The starting design is a 91-residue minibinder that lays its first strand alongside a strand of its target, a GrpB family protein from Actinomycetes, and rests its first helix on the neighbouring surface. Nothing here is measured by experiment: structures and binding effects alike are computed.

Target: MQPLLPMDWTAAVEVGDHWAIFHPAVGRRDAIGHLFTAAQWPEAHMRLFASWLRSHPVDVQRYEDLKRDLVAAGVWGPDYTRRKADFVREIVNSARQEMGLPPIHGAL

Starting design: SYEEFMNELKEILSEALEELKEKLSKADSFEEKMEILKKVAKKMKKKLEKLYKKFPEELKNQNIVPYVIFDIDGEYAISIDDDFAYPDRFF

Predicted starting complex, target first:
């Protein structure tokens, strides 16, 4: 046995347009480190979504209402996931519009 | 070296993960959880800033990333921009 890398993380893996490390490396994942370059960071959708919601509490309420209404209507599984992803894209596009960027029309 | 950089990065993230798992398991409210996330993010930011200064050549490499989002069990996110701690996945 030797002390190598912090033993519980994977090597960096490309995931879509950026990189990630996963914890633990073996077994059920409980954490992800998302790694962006400085060039990617200003437009990273995870950043834009979270930053927007932090400063727009009406949209936080809309997201919570969406999830509650979907559960009450018996929507679950892939349809639930798709409806949340549609909302995330809407929010990211609102943030992009403020930045003068064109909207994203597909999956994030 | 890249390997040294990644090892220190993983150590910083492991320390943050352990603290978050311990403290979040004891928190009862959204606001308590947000304060824990913010405090851990500030500690992580300071450690990352020191790390980035130690490896300036590696930061020029496109395989080494100066910004990190730390996503815990799909429920919480922490970034180097220290006041981001929104659990956009806790539902």
């Amino acid at each position: 046995m030797q002390p190598l890398l912090p033993m519980d993380w994977t090597a960096a893996v490309e995931v879509g347009d950026h990189w990630a490390i996963f914890h633990p490396a073996v077994g059920r994942r409980d954490a992800i480190g998302h790694l962006f370059t400085a060039a990617q960071w200003p437009e990273a959708h995870m950043r834009l979504f979270a930053s927007w919601l932090r400063s727009h509490p009406v949209d936080v309420q809309r997201y919570e209402d969406l999830k509650r209404d979907l559960v009450a209507a018996g929507v679950w599984g892939p349809d639930y996931t798709r409806r949340k992803a549609d909302f995330v894209r809407e929010i990211v596009n609102s943030a992009r519009q403020e930045m003068g960027l064109p909207p994203i029309h597909g999956a994030l | 070296s890249y390997e040294e950089f990644m090892n220190e990065l993983k150590e910083i993230l492991s320390e943050a993960l352990e603290e978050l798992k311990e403290k979040l398991s004891k928190a009862d409210s959204f606001e308590e959880k947000m304060e824990i996330l913010k405090k851990v993010a500030k500690k992580m930011k300071k450690k990352l800033e020191k790390l980035y200064k130690k490896f300036p050549e590696e930061l020029k490499n496109q395989n080494i990333v100066p910004y990190v989002i730390f996503d815990i069990d799909g429920e919480y996110a922490i970034s180097i921009d220290d006041d981001f701690a929104y659990p956009d996945r806790f539902f």

Binder residues Y67, I69, D71 and D73 make backbone hydrogen bonds with target residues F36, H34, I32 and D30, respectively. On the helix, the binder's K10, L13 and S14 gather around target W9, and its K21 forms a salt bridge with target D30. In a loop, binder D81 pairs with target R47. Every swap below is made in the binder, on the best design so far, called the working design.

Round 1 combines L17F and F70H, and comes out behind in the prediction. On the helix, F17 keeps the leucine's contacts with target H23 and A31 and adds D30. On the strand, H70 hydrogen-bonds to target I32 and H34 but gives up the phenylalanine's packing on W9 and A31. The polar bonds may be a poor trade for that nonpolar cover, though either swap could be responsible.

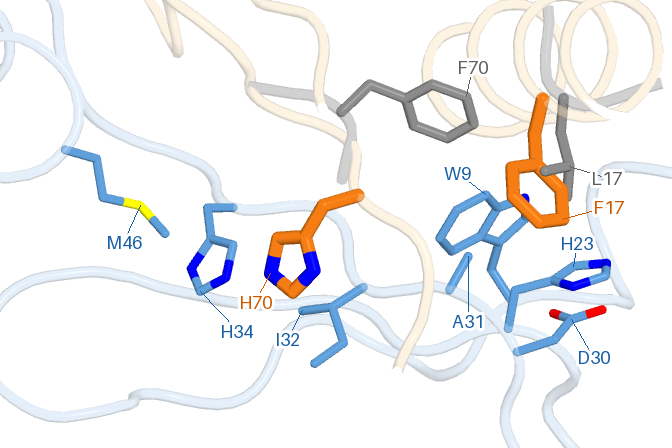
L17F and F70H near target W9, H23, A31 and H34, with old side chains in gray, new ones in orange and target residues in blue. Here and below, any dashes link polar atoms that lie close in one sampled model; the description keeps to bonds found in a majority of the models.

Round 2 brings D71Q and D82N, and computed binding goes up. Q71 retains the backbone bond and packing with target I32, and now also packs against and hydrogen-bonds to H34, plausibly thanks to its longer reach. Loop residue N82 only grazes target R54. The pose shifts and both swaps remove a negative charge, so the credit cannot be divided. Both enter the working design.

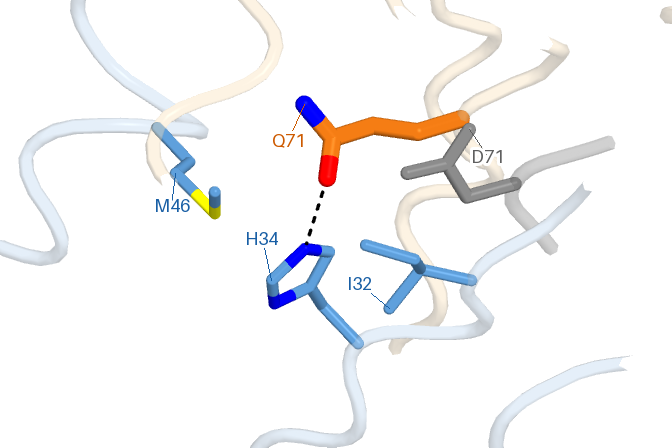
D71Q beside target I32, H34 and M46.

Round 3, S79F on the second strand, is predicted to be neutral. The serine only brushes target A50, whereas the ring packs against it as the pose shifts. The extra contact brings no evident gain, and S79 stays.

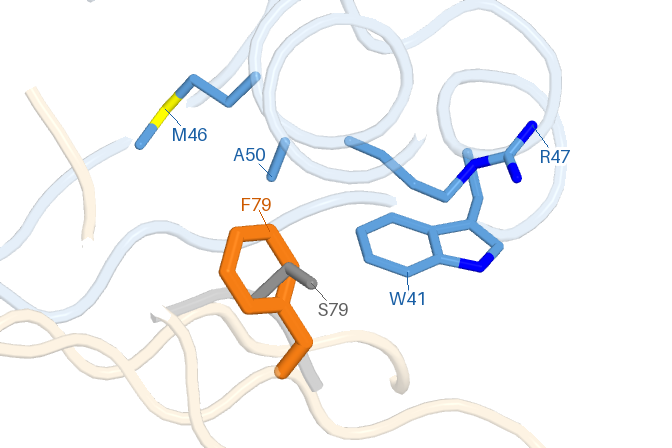
S79F with target W41, M46, R47 and A50.

In round 4, Y67L with R89A underperforms in silico. Y67 lies across target F36, T37, A38 and W41; leucine keeps only W41 and loses the backbone bond to F36. Binder V68 and I69 also lose packing. Loop residue R89 hardly meets the target, so the missing ring is the likelier cause, although it is not tested alone.

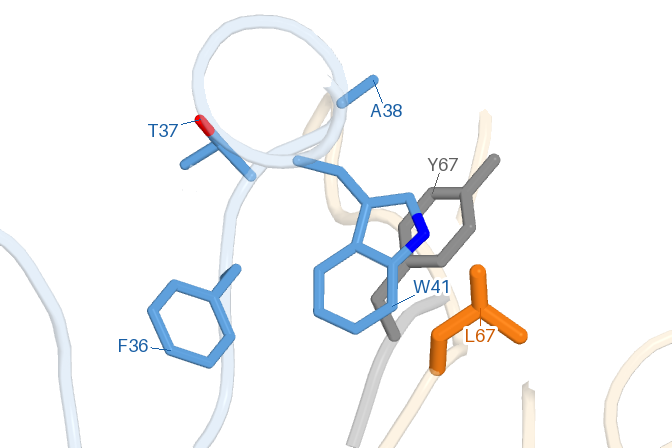
Y67L among target F36, T37, A38 and W41.

Round 5 tries Q71G, which is expected to be a weaker binder. Glycine preserves the backbone bond to target I32, but the packing on I32 and both the packing and hydrogen bond with H34 disappear, and the pose moves. This suggests that the glutamine side chain contributes beyond the strand pairing.

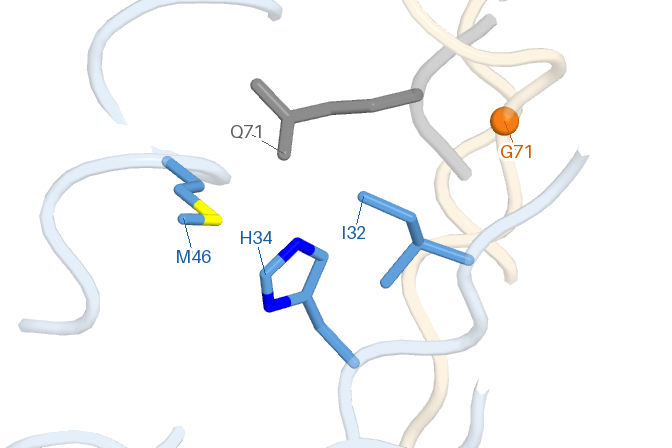
Q71G next to target I32 and H34.

With D81I in round 6, computed binding goes down sharply. In the working design the aspartate sits loosely by target W41, R47, S51 and R54. Isoleucine packs on W41 and R47, in a shifted pose. A negative charge probably suits this arginine-bearing patch better than a hydrocarbon does.

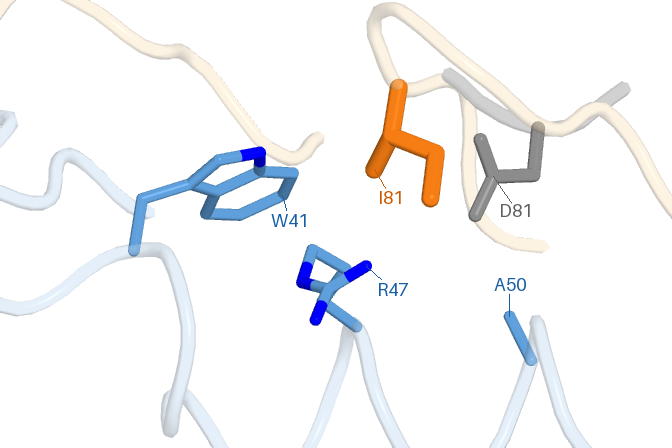
D81I near target W41 and R47, with the old binder laid onto the new pose.

Round 7, L9A in the first helix, is predicted to be strongly deleterious. The leucine makes only glancing contact with target L35, and alanine makes no steady contact. So small a loss hardly explains the result; since the pose shifts, L9 may help hold the binder's helix in place.

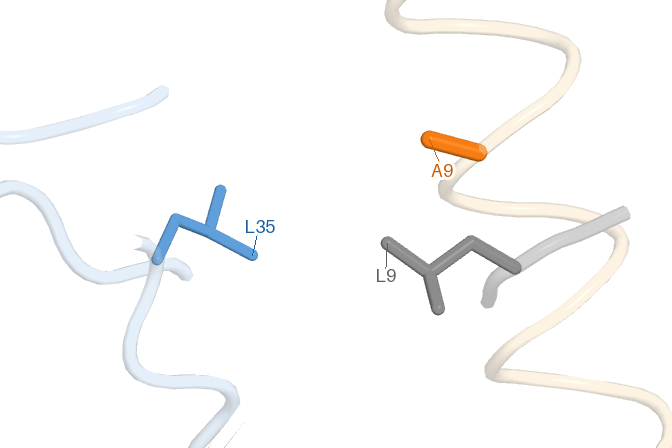
L9A opposite target L35.

Round 8 pairs L17F with N82S and comes out behind in the prediction. F17 again adds contact with target D30, while S82 loses the light touch on R54. The pose shifts, binder K21 loses its salt bridge to target D30, and binder Q71 comes off target I32. The ring may crowd the area around D30, but the serine's share is unknown.

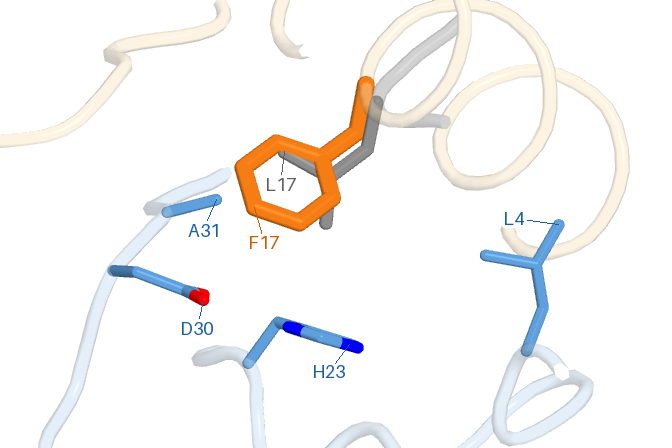
L17F with target H23, D30 and A31.

F70A, in round 9, underperforms badly in silico. Alanine cannot reproduce the ring's packing on target W9, and in the altered pose binder V65, P66 and Q71 lose contacts too. The phenylalanine seems to help seat the whole strand, consistent with round 1, where histidine also leaves W9.

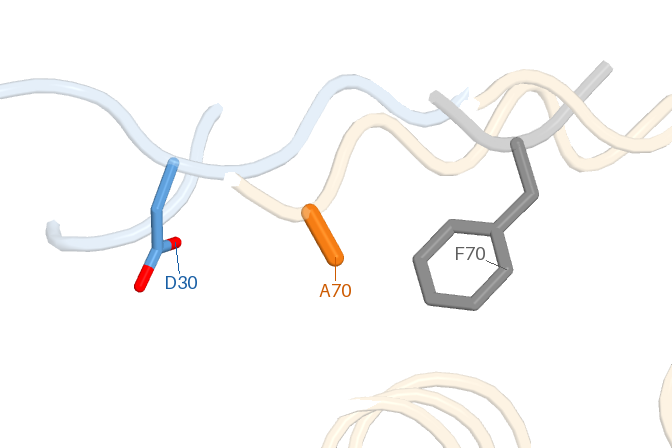
F70A and target D30, with the old binder laid onto the new pose.

Round 10 makes Q71Y, and computed binding goes down. Tyrosine packs on target D30 and I32, moves its backbone bond from I32 to D30, and leaves H34. The binder's loop at 63–66 also rearranges its contacts as the pose shifts. Like glycine, tyrosine lacks the H34 interaction, which may be what sets glutamine apart.

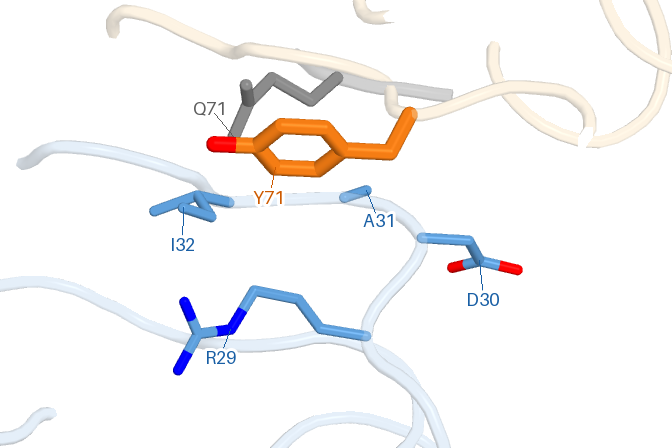
Q71Y by target D30, A31 and I32, with the old binder laid onto the new pose.

Round 11, F84Y, is predicted to be beneficial. The loop phenylalanine packs on target L53, yet the tyrosine has no steady target contact; elsewhere, binder V65 gains packing on target T37. These contacts do not readily explain the gain, though a hydroxyl could make the ring more comfortable in solvent. Y84 joins the working design.

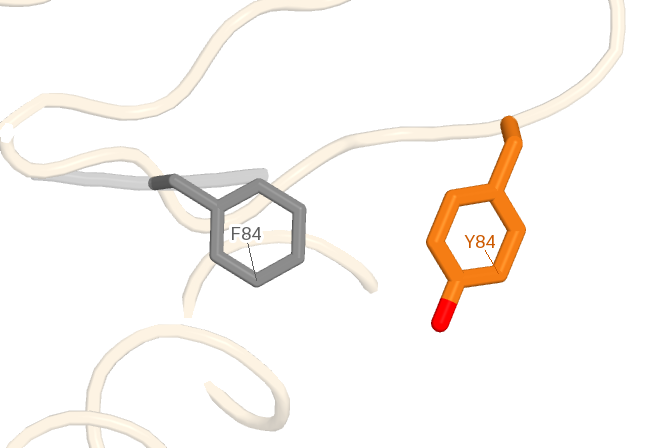
F84Y, with the old binder laid onto the new pose and no target residue close enough to draw.

In round 12, E11R with L17F comes out far behind in the prediction. R11 loses the glutamate's faint contact with target P6. F17 trades target A31 for D30, and binder K21 again loses its salt bridge there. Crowding by the ring is a reasonable suspicion, but L17F is always accompanied by another swap, and the charge reversal may matter too.

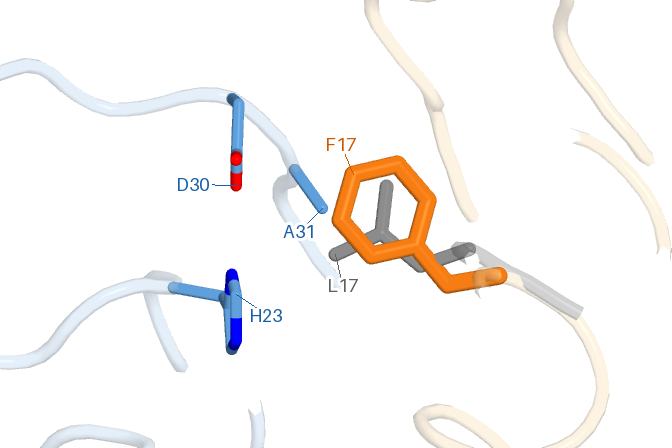
L17F beside target H23, D30 and A31.

Round 13 tests I64L, which underperforms in silico. Both loop side chains merely skim target T37. Binder V65 loses packing on target T37 and binder Y86 on target R54, while other contacts form, so the interface offers no clear explanation.

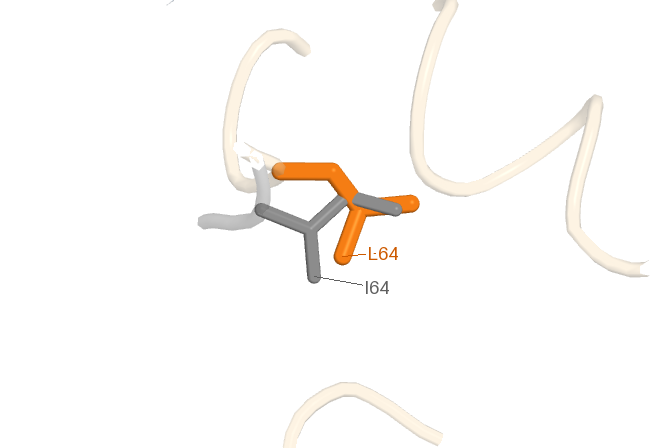
I64L, with no target residue near enough to be drawn.

Round 14, F90Y, is expected to be a much weaker binder. F90, in the binder's tail, nestles among target F49, A50, L53, R54 and V60, whereas tyrosine finds no steady contact. This largely nonpolar pocket probably has no room or partner for a hydroxyl.

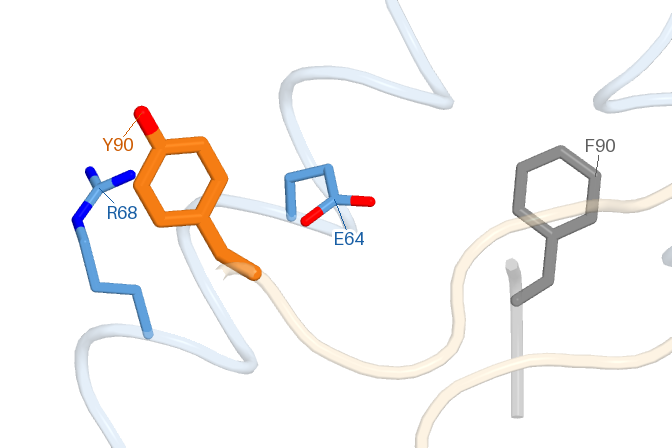
F90Y near target E64 and R68, with the old binder laid onto the new pose.

Round 15 joins R89P to F90Y, and computed binding goes down steeply. P89 brushes target K67, which the arginine does not. Y90 now packs on target V60, Y63, E64 and K67, and its backbone hydrogen-bonds to Y63, but it is still away from most of the pocket. Binder F70 also loses target W9. The new surface apparently does not make up for these losses.

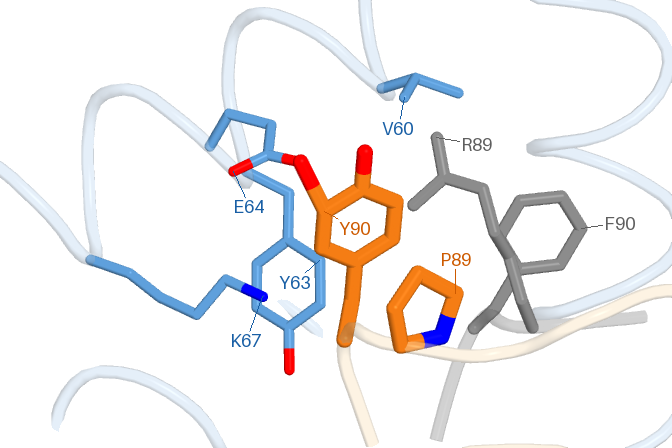
F90Y and R89P with target V60, Y63, E64 and K67, the old binder laid onto the new pose.

I69W, in round 16, is predicted to be highly deleterious. Isoleucine fits among target H34, F36, W41 and M46. Tryptophan keeps the backbone bond and the contacts with H34 and M46 but loses F36 and W41, and binder V65 comes off target F36 and T37. The indole is probably too bulky for this spot.

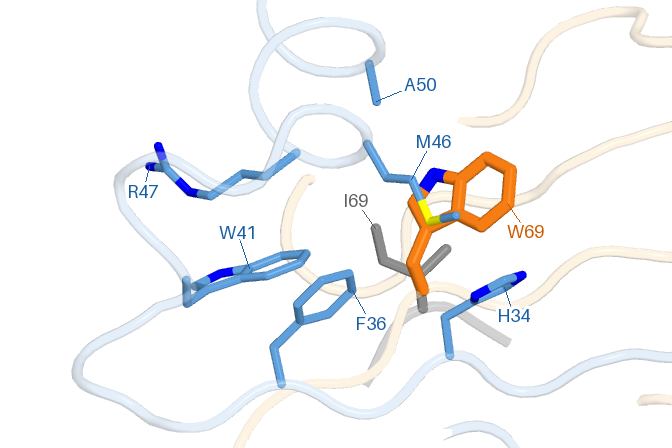
I69W among target H34, F36, W41 and M46.

The best design overall is the one from round 11. It carries D71Q, D82N and F84Y, has a confidently modelled interface, and comes out far ahead of the start in the prediction.

Final design: SYEEFMNELKEILSEALEELKEKLSKADSFEEKMEILKKVAKKMKKKLEKLYKKFPEELKNQNIVPYVIFQIDGEYAISIDNDYAYPDRFF

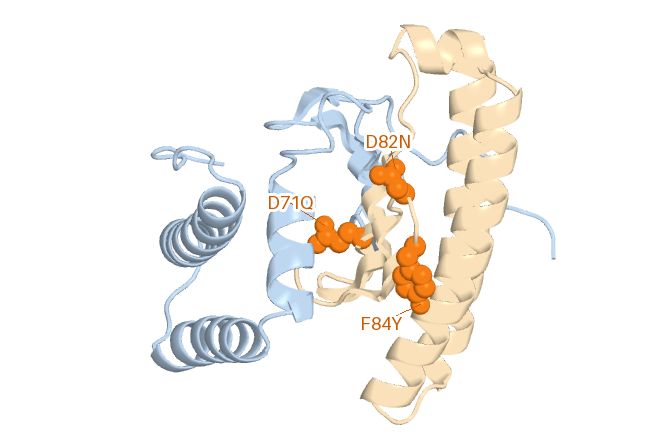
The final complex, with the target in pale blue, the binder in pale orange and side chains that differ from the start as orange spheres.

Against this target, the predictions favor a strand paired along target residues 30–36. On the binder, that means a compact hydrophobic residue at 69, phenylalanine at 70 against target W9, glutamine at 71 reaching target H34, and probably an aromatic at 67. Beyond the strand, they favor phenylalanine at 90 in the pocket around target F49 and L53, aspartate at 81 near target R47, and, for less clear reasons, leucine at 9, isoleucine at 64 and tyrosine at 84. They disfavor trimming positions 9, 70 or 71, putting large rings at 69 or 71, and adding a hydroxyl at 90. More tentatively, they argue against bulk at 17, near the salt bridge from binder K21 to target D30.